The target is an IclR-ED domain-containing protein from an unclassified Rathayibacter, possibly a single domain of it.

Target sequence: MVERGGDGEFRVAWVVHGWFRAAGAPLIVARGGPLVAEAARSLRACAFVTVLAGMRSLTLVEELELAGDGLAMIPWLGRAHPIVGSDGGPTMLMDLEPDELAQLFPARHTPRDLTRFLRRMQRVRRDGVLSMQAYDDAGMVSISAPIRDASGAVVAAACLVGMTDDVTARSRELERAAMRLAEAVSAVLR

Starting minibinder sequence: SEEYSEEEKEKFKKELREEFKDLKKDGLSPEEVLSEHLKIVKFNAKNEKKTESFFDIFREVASEF

Folding the sequences together gives this model.
């Protein structure tokens, strides 16, 4: 990565950290798919698992199960998104320290973007689940919960996405479901 | 270039008020968010004047909540 005078040691350490967090990806792909598909079908919501891969989020498993009301979603499977702003981003980063987070917020990010991200991180730290406006779509809400490996480290996020009116009408149900999905996938990694 | 314009400052205040409404709705403390924010910005800050102006604005808006 090329930036104005970046600290090479920070960049290398951050990249290695991301690779370590992705170590469970084969198991998530192999054993997470059925869990995600069942959650999406039973909840009638889009469901996916995303992992931290370097400075980006990568969706490993996905089931797009929206009630046929014409929702146009760009499939996330196999795509990498900037971790800041991505669905599940604050959840995957919830345990990072400020110096680690500083690598993600270069000078061109606004103070509002950082404040919003920190609010979302603190909410998931407190509640174990996060609802937020979905990435790329003001008309949808994403709900995410942390997936932890055997060491207790957050290595992924389980996410549900749906239309704002639908999600807000049953938000407690979907929050509990996101946490149950995250725990089911975490059990695969233990 | 070395300092935020008055228009930029007013824009930041409006944006922060929106986030602080959400902070209050979430039952979260602006003080905890400010503490983490300060650590992150000070680590990366290259322009102390803009950094000080941001902190002044943040504290001003936080006092409204």
């Amino acid at each position: 990565m090329v930036e104005r005078g970046g600290d090479g040691e920070f960049r290398v350490a951050w990249v290695v950290h991301g690779w370590f967090r992705a170590a469970g990806a084969p198991l998530i792909v192999a054993r997470g798919g059925p869990l995600v598909a069942e959650a999406a079908r039973s909840l009638r919501a889009c469901a996916f698992v995303t992992v931290l891969a370097g400075m980006r989020s990568l969706t490993l498993v996905e089931e797009l199960e929206l009630a046929g009301d014409g929702l146009a979603m760009i499939p996330w499977l196999g795509r990498a998104h900037p971790i800041v702003g991505s669905d599940g981003g604050p959840t995957m980063l919830m345990d990072l320290e400020p110096d680690e987070l500083a690598q993600l917020f270069p000078a061109r990010h606004t103070p509002r973007d950082l404040t919003r991200f920190l609010r979302r991180m603190q909410r998931v730290r407190r509640d174990g689940v996060l609802s937020m406006q979905a990435y790329d779509d003001a008309g949808m809400v994403s709900i995410s919960a942390p997936i932890r490996d055997a060491s207790g480290a957050v290595v992924a996020a389980a996410c549900l996405v749906g239309m704002t009116d639908d999600v807000t009408a049953r938000s407690r149900e979907l929050e509990r479901a996101a946490m149950r999905l995250a725990e089911a996938v975490s059990a695969v990694l233990r | 270039s070395e300092e935020y314009s008055e228009e930029e400052k007013e824009k930041f205040k409006k944006e922060l008020r929106e986030e602080f409404k959400d902070l209050k709705k979430d039952g979260l403390s602006p003080e905890e968010v400010l503490s983490e924010h300060l650590k992150i910005v000070k680590f990366n800050a290259k322009n102390e004047k803009k950094t000080e102006s941001f902190f002044d604005i943040f504290r001003e808006v936080a006092s409204e909540f």

All structures and effects on binding described here are computed predictions, not measurements.

## Round 1: N44I

For the N44I variant, predicted affinity declines. In helix 2 of the binder, N44 rests against target A102 and hydrogen-bonds to its backbone. Isoleucine has no side-chain group to make that bond, which may explain the loss, although the variant cannot be placed reliably on the target. The starting design remains the parent sequence.

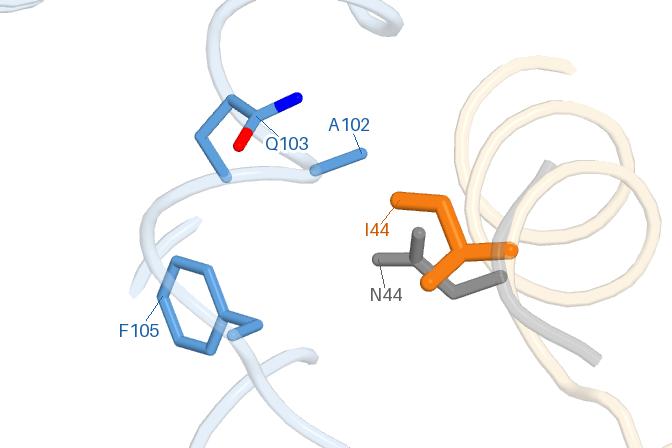
N44I overlaid on the parent's pose near target A102, Q103 and F105, with the old side chain gray, the new one orange and target residues blue. Dashes in these pictures mark polar contacts in a single prediction; a bond that most other predictions lack is treated as absent in the text.

## Round 2: L16S+E19Y

L16S+E19Y leaves the binder's predicted hold looser than that of the parent sequence. In helix 1, L16 lies against target T115, while E19 forms salt bridges with target R112, R116 and R119. Serine gives up nonpolar bulk and tyrosine gives up the complementary charge. Either could be responsible, and no dependable bound structure emerges. The pair is dropped.

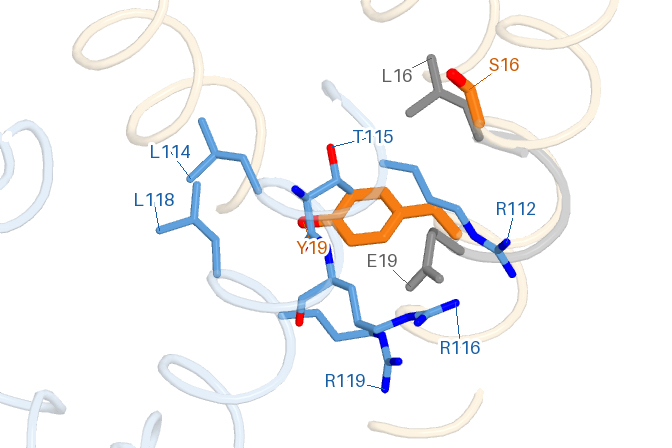
L16S+E19Y overlaid on the parent's pose near target R112, T115, R116 and R119.

## Round 3: D22L+D26E+E32Q+E36D

With D22L+D26E+E32Q+E36D in place, the binder is predicted to bind better. In helix 1, L22 still lies along target R119 but gives up the salt bridge, while the longer E26 preserves the pairing with target R119 and R123. In helix 2, Q32 loses a backbone hydrogen bond with target Q122, and binder S29 gains one. D36 releases target Q122 and R125, keeps L118 and adds P98.

Leucine can cover the hydrocarbon stem of an arginine, so closer nonpolar packing may offset the lost polar bonds, but no single change can be credited. All four enter the parent sequence.

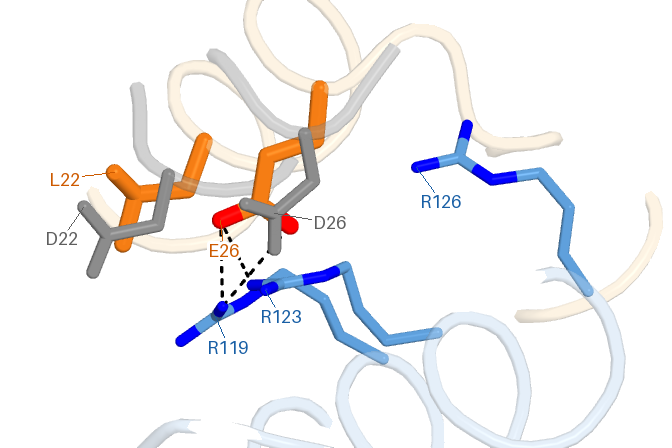
D22L and D26E beside target R119, R123 and R126.

## Round 4: K39W

Predicted binding after K39W is much weaker. Binder K39, in helix 2, leans on target P98. A rigid, uncharged indole may fit poorly where a flexible lysine sits, though the variant's position is too uncertain to confirm this. K39 stays.

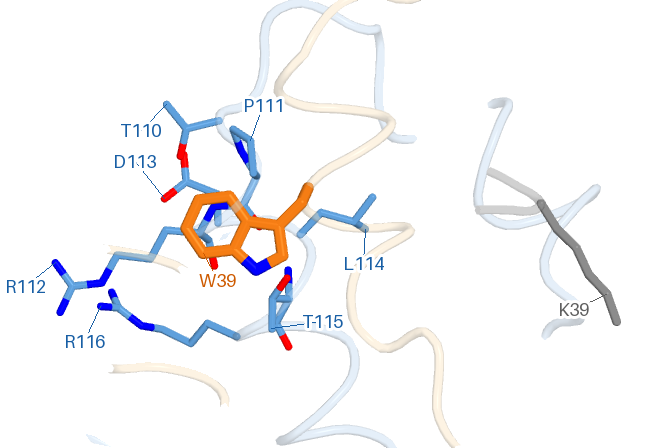
K39W overlaid on the parent's pose, with target T110 through R116 drawn.

## Round 5: E18W+E26A

E18W+E26A seems to hurt predicted binding badly. Binder E18, in helix 1, has no lasting contact with the target, whereas E26 pairs with target R119 and R123. Losing those salt bridges is the likelier cause, but the tryptophan may contribute, and the model settles on no clear complex. Neither change is kept.

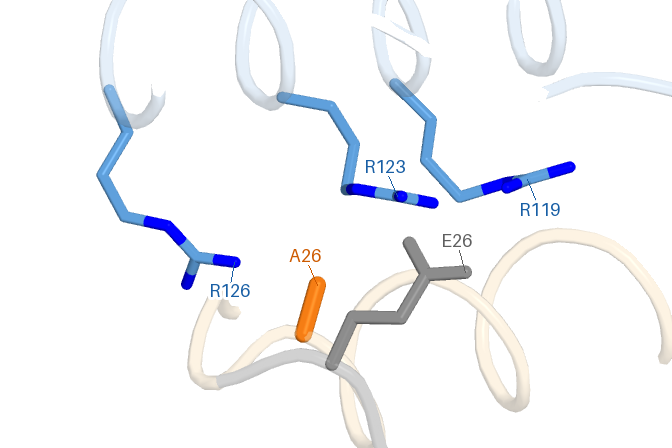
E26A overlaid on the parent's pose near target R119, R123 and R126.

## Round 6: S29D+F58Y

The prediction for S29D+F58Y is enhanced binding. In the loop between helices 1 and 2, D29 keeps the backbone hydrogen bond that S29 makes with target Q122. In helix 3, Y58 only grazes target T115, as F58 does, and binder H37 loses its packing against T115. These contacts do not explain the gain, although added negative charge may suit the nearby target arginines. Both changes join the parent sequence.

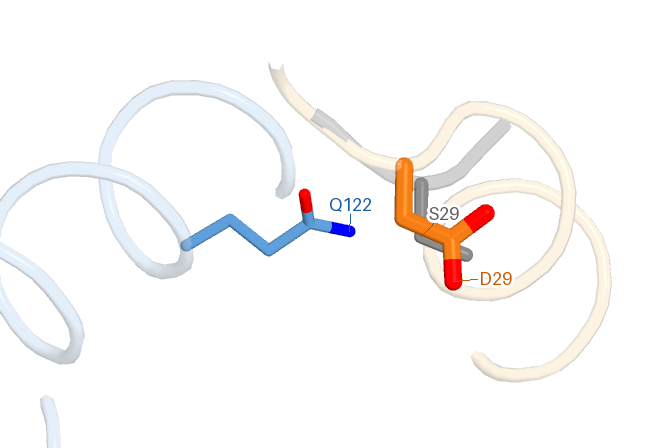
S29D beside target Q122.

## Round 7: E15Q

For the E15Q variant, computed affinity falls. Both side chains lie against target R112 from helix 1. Glutamine has nearly the shape of glutamate but no charge, which suggests that attraction to the arginine matters even without a steady salt bridge. The change is discarded.

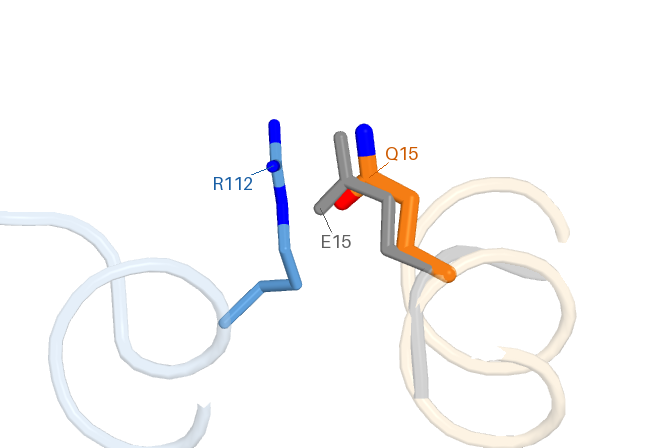
E15Q beside target R112.

## Round 8: K14N

K14N loosens the modelled hold on the target. Neither side chain at this helix 1 position makes sustained contact, so the interface offers no explanation. Asparagine favors helices less than lysine does and may unsettle the binder itself. K14 is retained.

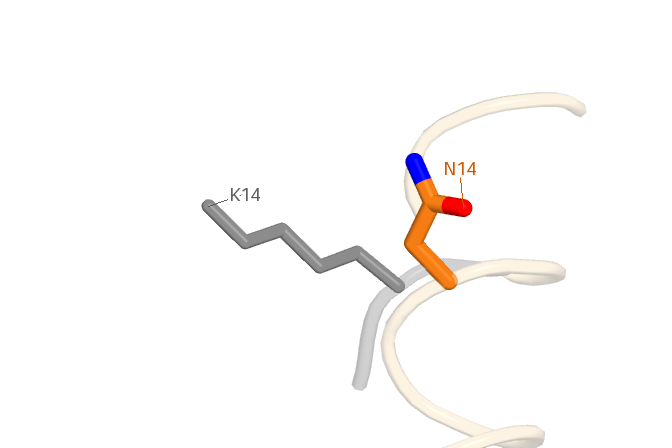
K14N, with no target residue close enough to be drawn.

## Round 9: I40L

With I40L in place, the binder is expected to bind about as well as before. From helix 2, I40 fills a nonpolar patch formed by target P98, L101, A102, L114 and L118. L40 keeps only L101 of these and reaches F105. Elsewhere, binder E15 gains a salt bridge to target R112, and binder L28 shifts from R119 to R126. The patch apparently accepts either aliphatic shape, and the parent sequence keeps I40.

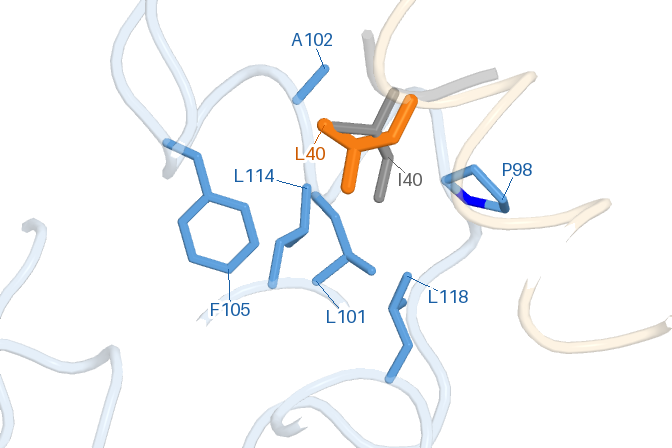
I40L among target P98, L101, A102, F105, L114 and L118.

## Round 10: H37A

Predicted binding after H37A is stronger. In helix 2, H37 touches target P111, L114 and L118 and hydrogen-bonds to T115, whereas A37 touches only L114. Helix 1, however, gains contacts: F12 with target T110, L16 with P111, and E15 with R112 through a salt bridge. Binder N44 loses its packing on A102.

Removing a bulky polar ring may let the neighboring helix settle against the target, so a residue with many contacts is not necessarily the best occupant. A37 is carried forward.

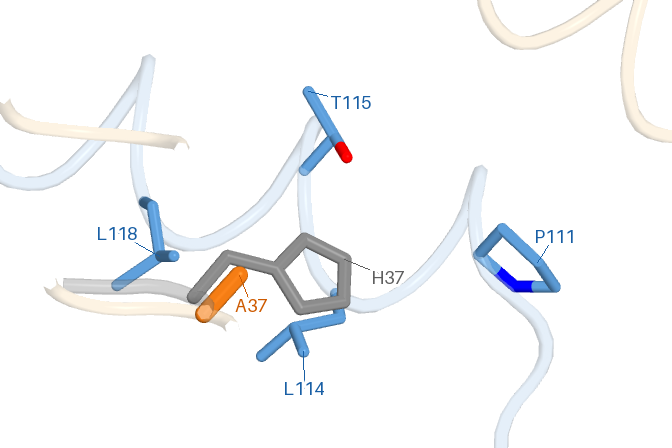
H37A beside target P111, L114, T115 and L118.

## Round 11: I40T

The I40T change appears to damage predicted binding severely, leaving no trustworthy bound arrangement. Threonine is branched like isoleucine, but it is smaller and would probably bury a hydroxyl against target L101, L114 and L118. I40 remains.

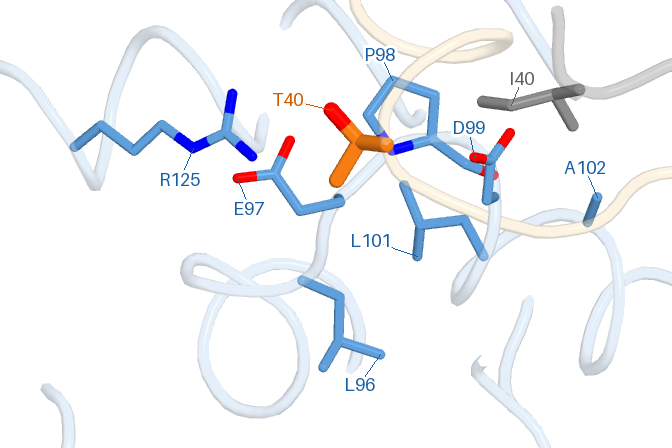
I40T overlaid on the parent's pose near target P98, L101 and A102.

## Round 12: I40H

The prediction for I40H is sharply reduced binding, again without a reliable placement. Histidine supplies bulk, but as a flat, polar ring. Read alongside leucine and threonine, it suggests that this target patch calls for an aliphatic side chain. The parent sequence is unchanged.

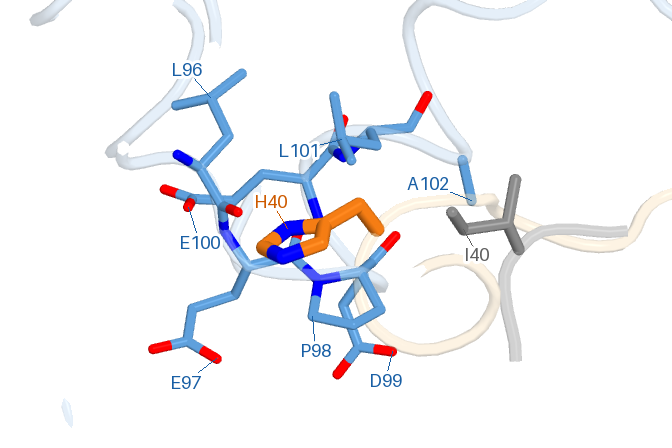
I40H overlaid on the parent's pose near target P98, L101 and A102.

## Round 13: V33S+A37Y

For the V33S+A37Y variant, predicted affinity drops. In helix 2, V33 rests on target L118, while S33 merely brushes T115, L118 and Q122. Y37 adds target P111 to its L114 contact, and binder N44 regains A102. However, the F12 contact with target T110 and the E15 salt bridge to R112 disappear, as does a hydrogen bond that binder Y58 by now makes to the P111 backbone.

This partly reverses round 10, consistent with crowding by a ring at position 37, though the loss of valine could also be responsible. Both changes are rejected.

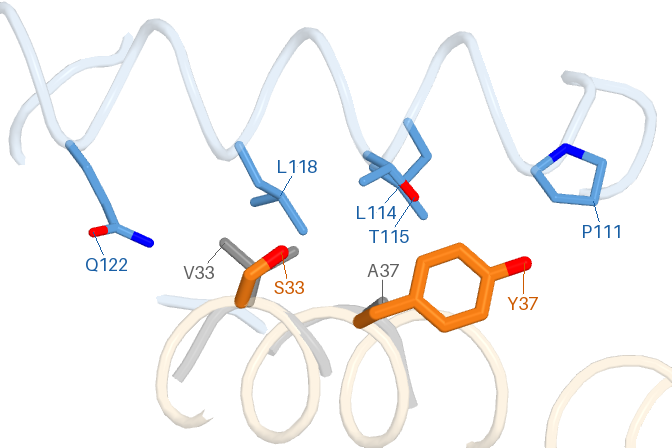
V33S+A37Y near target P111, L114, T115, L118 and Q122.

## Round 14: E15D

E15D leaves the predicted hold tighter than in the parent sequence. The shorter D15 still lies against target R112 but loses the salt bridge. Binder F12 also loses target T110, and I40 loses L118, so the contacts do not account for the gain. Unlike glutamine, aspartate preserves the negative charge, which may count for more than a particular bridge. D15 is adopted.

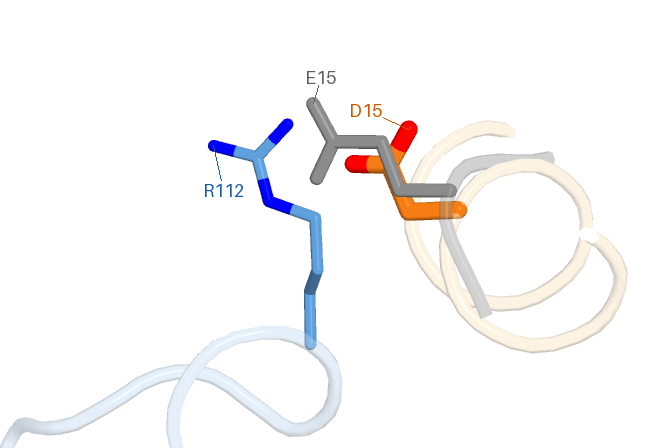
E15D beside target R112.

## Round 15: F43I

With F43I in place, expected binding is essentially unchanged. In helix 2, F43 covers target A102 and Q103, while I43 covers A102 and D99. Nonpolar contact with A102 seems sufficient, with no need for a ring. The parent sequence keeps F43.

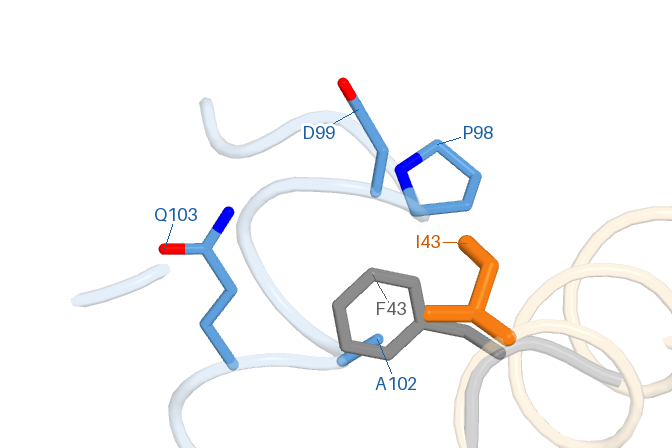
F43I near target P98, D99, A102 and Q103.

## Round 16: L16I+K39R

Predicted binding after L16I+K39R is about the same. Binder I16 keeps target P111 but loses T115, while R39 keeps P98 and adds a salt bridge to target D99. Binder F12 regains target T110, and binder E48 reaches A107. These conservative changes may each be neutral or may offset one another, and neither is carried forward.

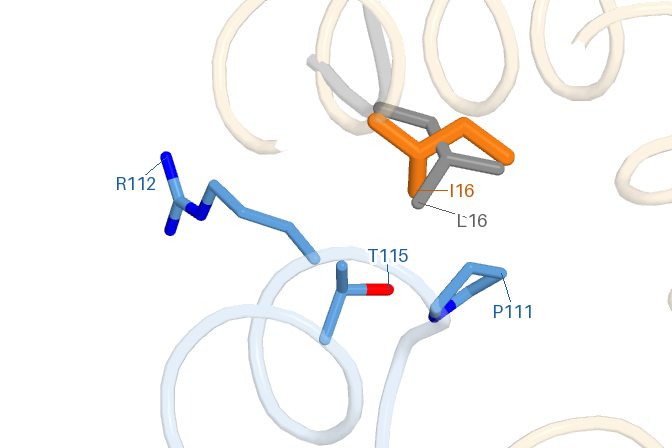
L16I near target P111, R112 and T115, with the old binder overlaid on the new pose.

## What the target favors

The best design comes from round 14 and is predicted to bind far better than the start, with a confidently modelled interface. It carries E15D+D22L+D26E+S29D+E32Q+E36D+H37A+F58Y.

Final sequence: SEEYSEEEKEKFKKDLREEFKLLKKEGLDPEQVLSDALKIVKFNAKNEKKTESFFDIYREVASEF

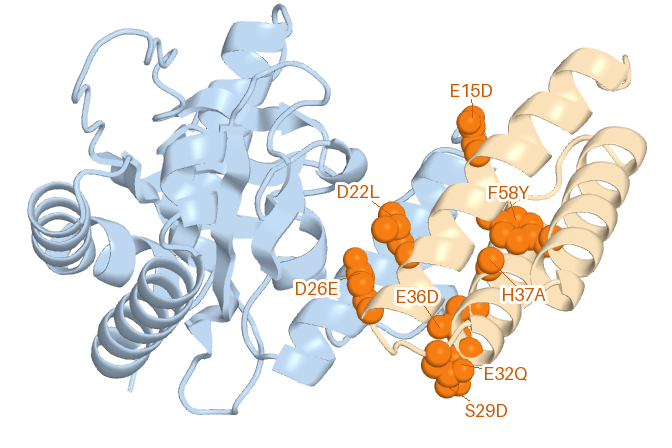
The final complex, with the target pale blue, the binder pale orange and side chains that differ from the start as orange spheres.

The predictions favor acidic side chains on helix 1 facing the target's arginines: D15 at R112, E19 at R116 and R119, and E26 at R119 and R123. Every variant that neutralizes one of these fares worse, although only position 15 is tested alone. Binder L22, L23 and L28 add nonpolar contact along R119.

Against the target's nonpolar surface, the predictions favor isoleucine or leucine at binder position 40, alanine at 37, and phenylalanine or isoleucine at 43. Binder L16 and V33 pack against target T115 and L118, respectively, while F12, F54 and Y58 gather around P111, with Y58 hydrogen-bonding to its backbone and to T115. A long, basic side chain suits binder position 39, beside target P98.

The predictions argue against polar residues at binder position 40, tryptophan at 39, isoleucine at 44 and asparagine at 14. With less certainty, because they come partly or wholly from paired changes, they also disfavor bulky rings at 37 and serine at 16 or 33.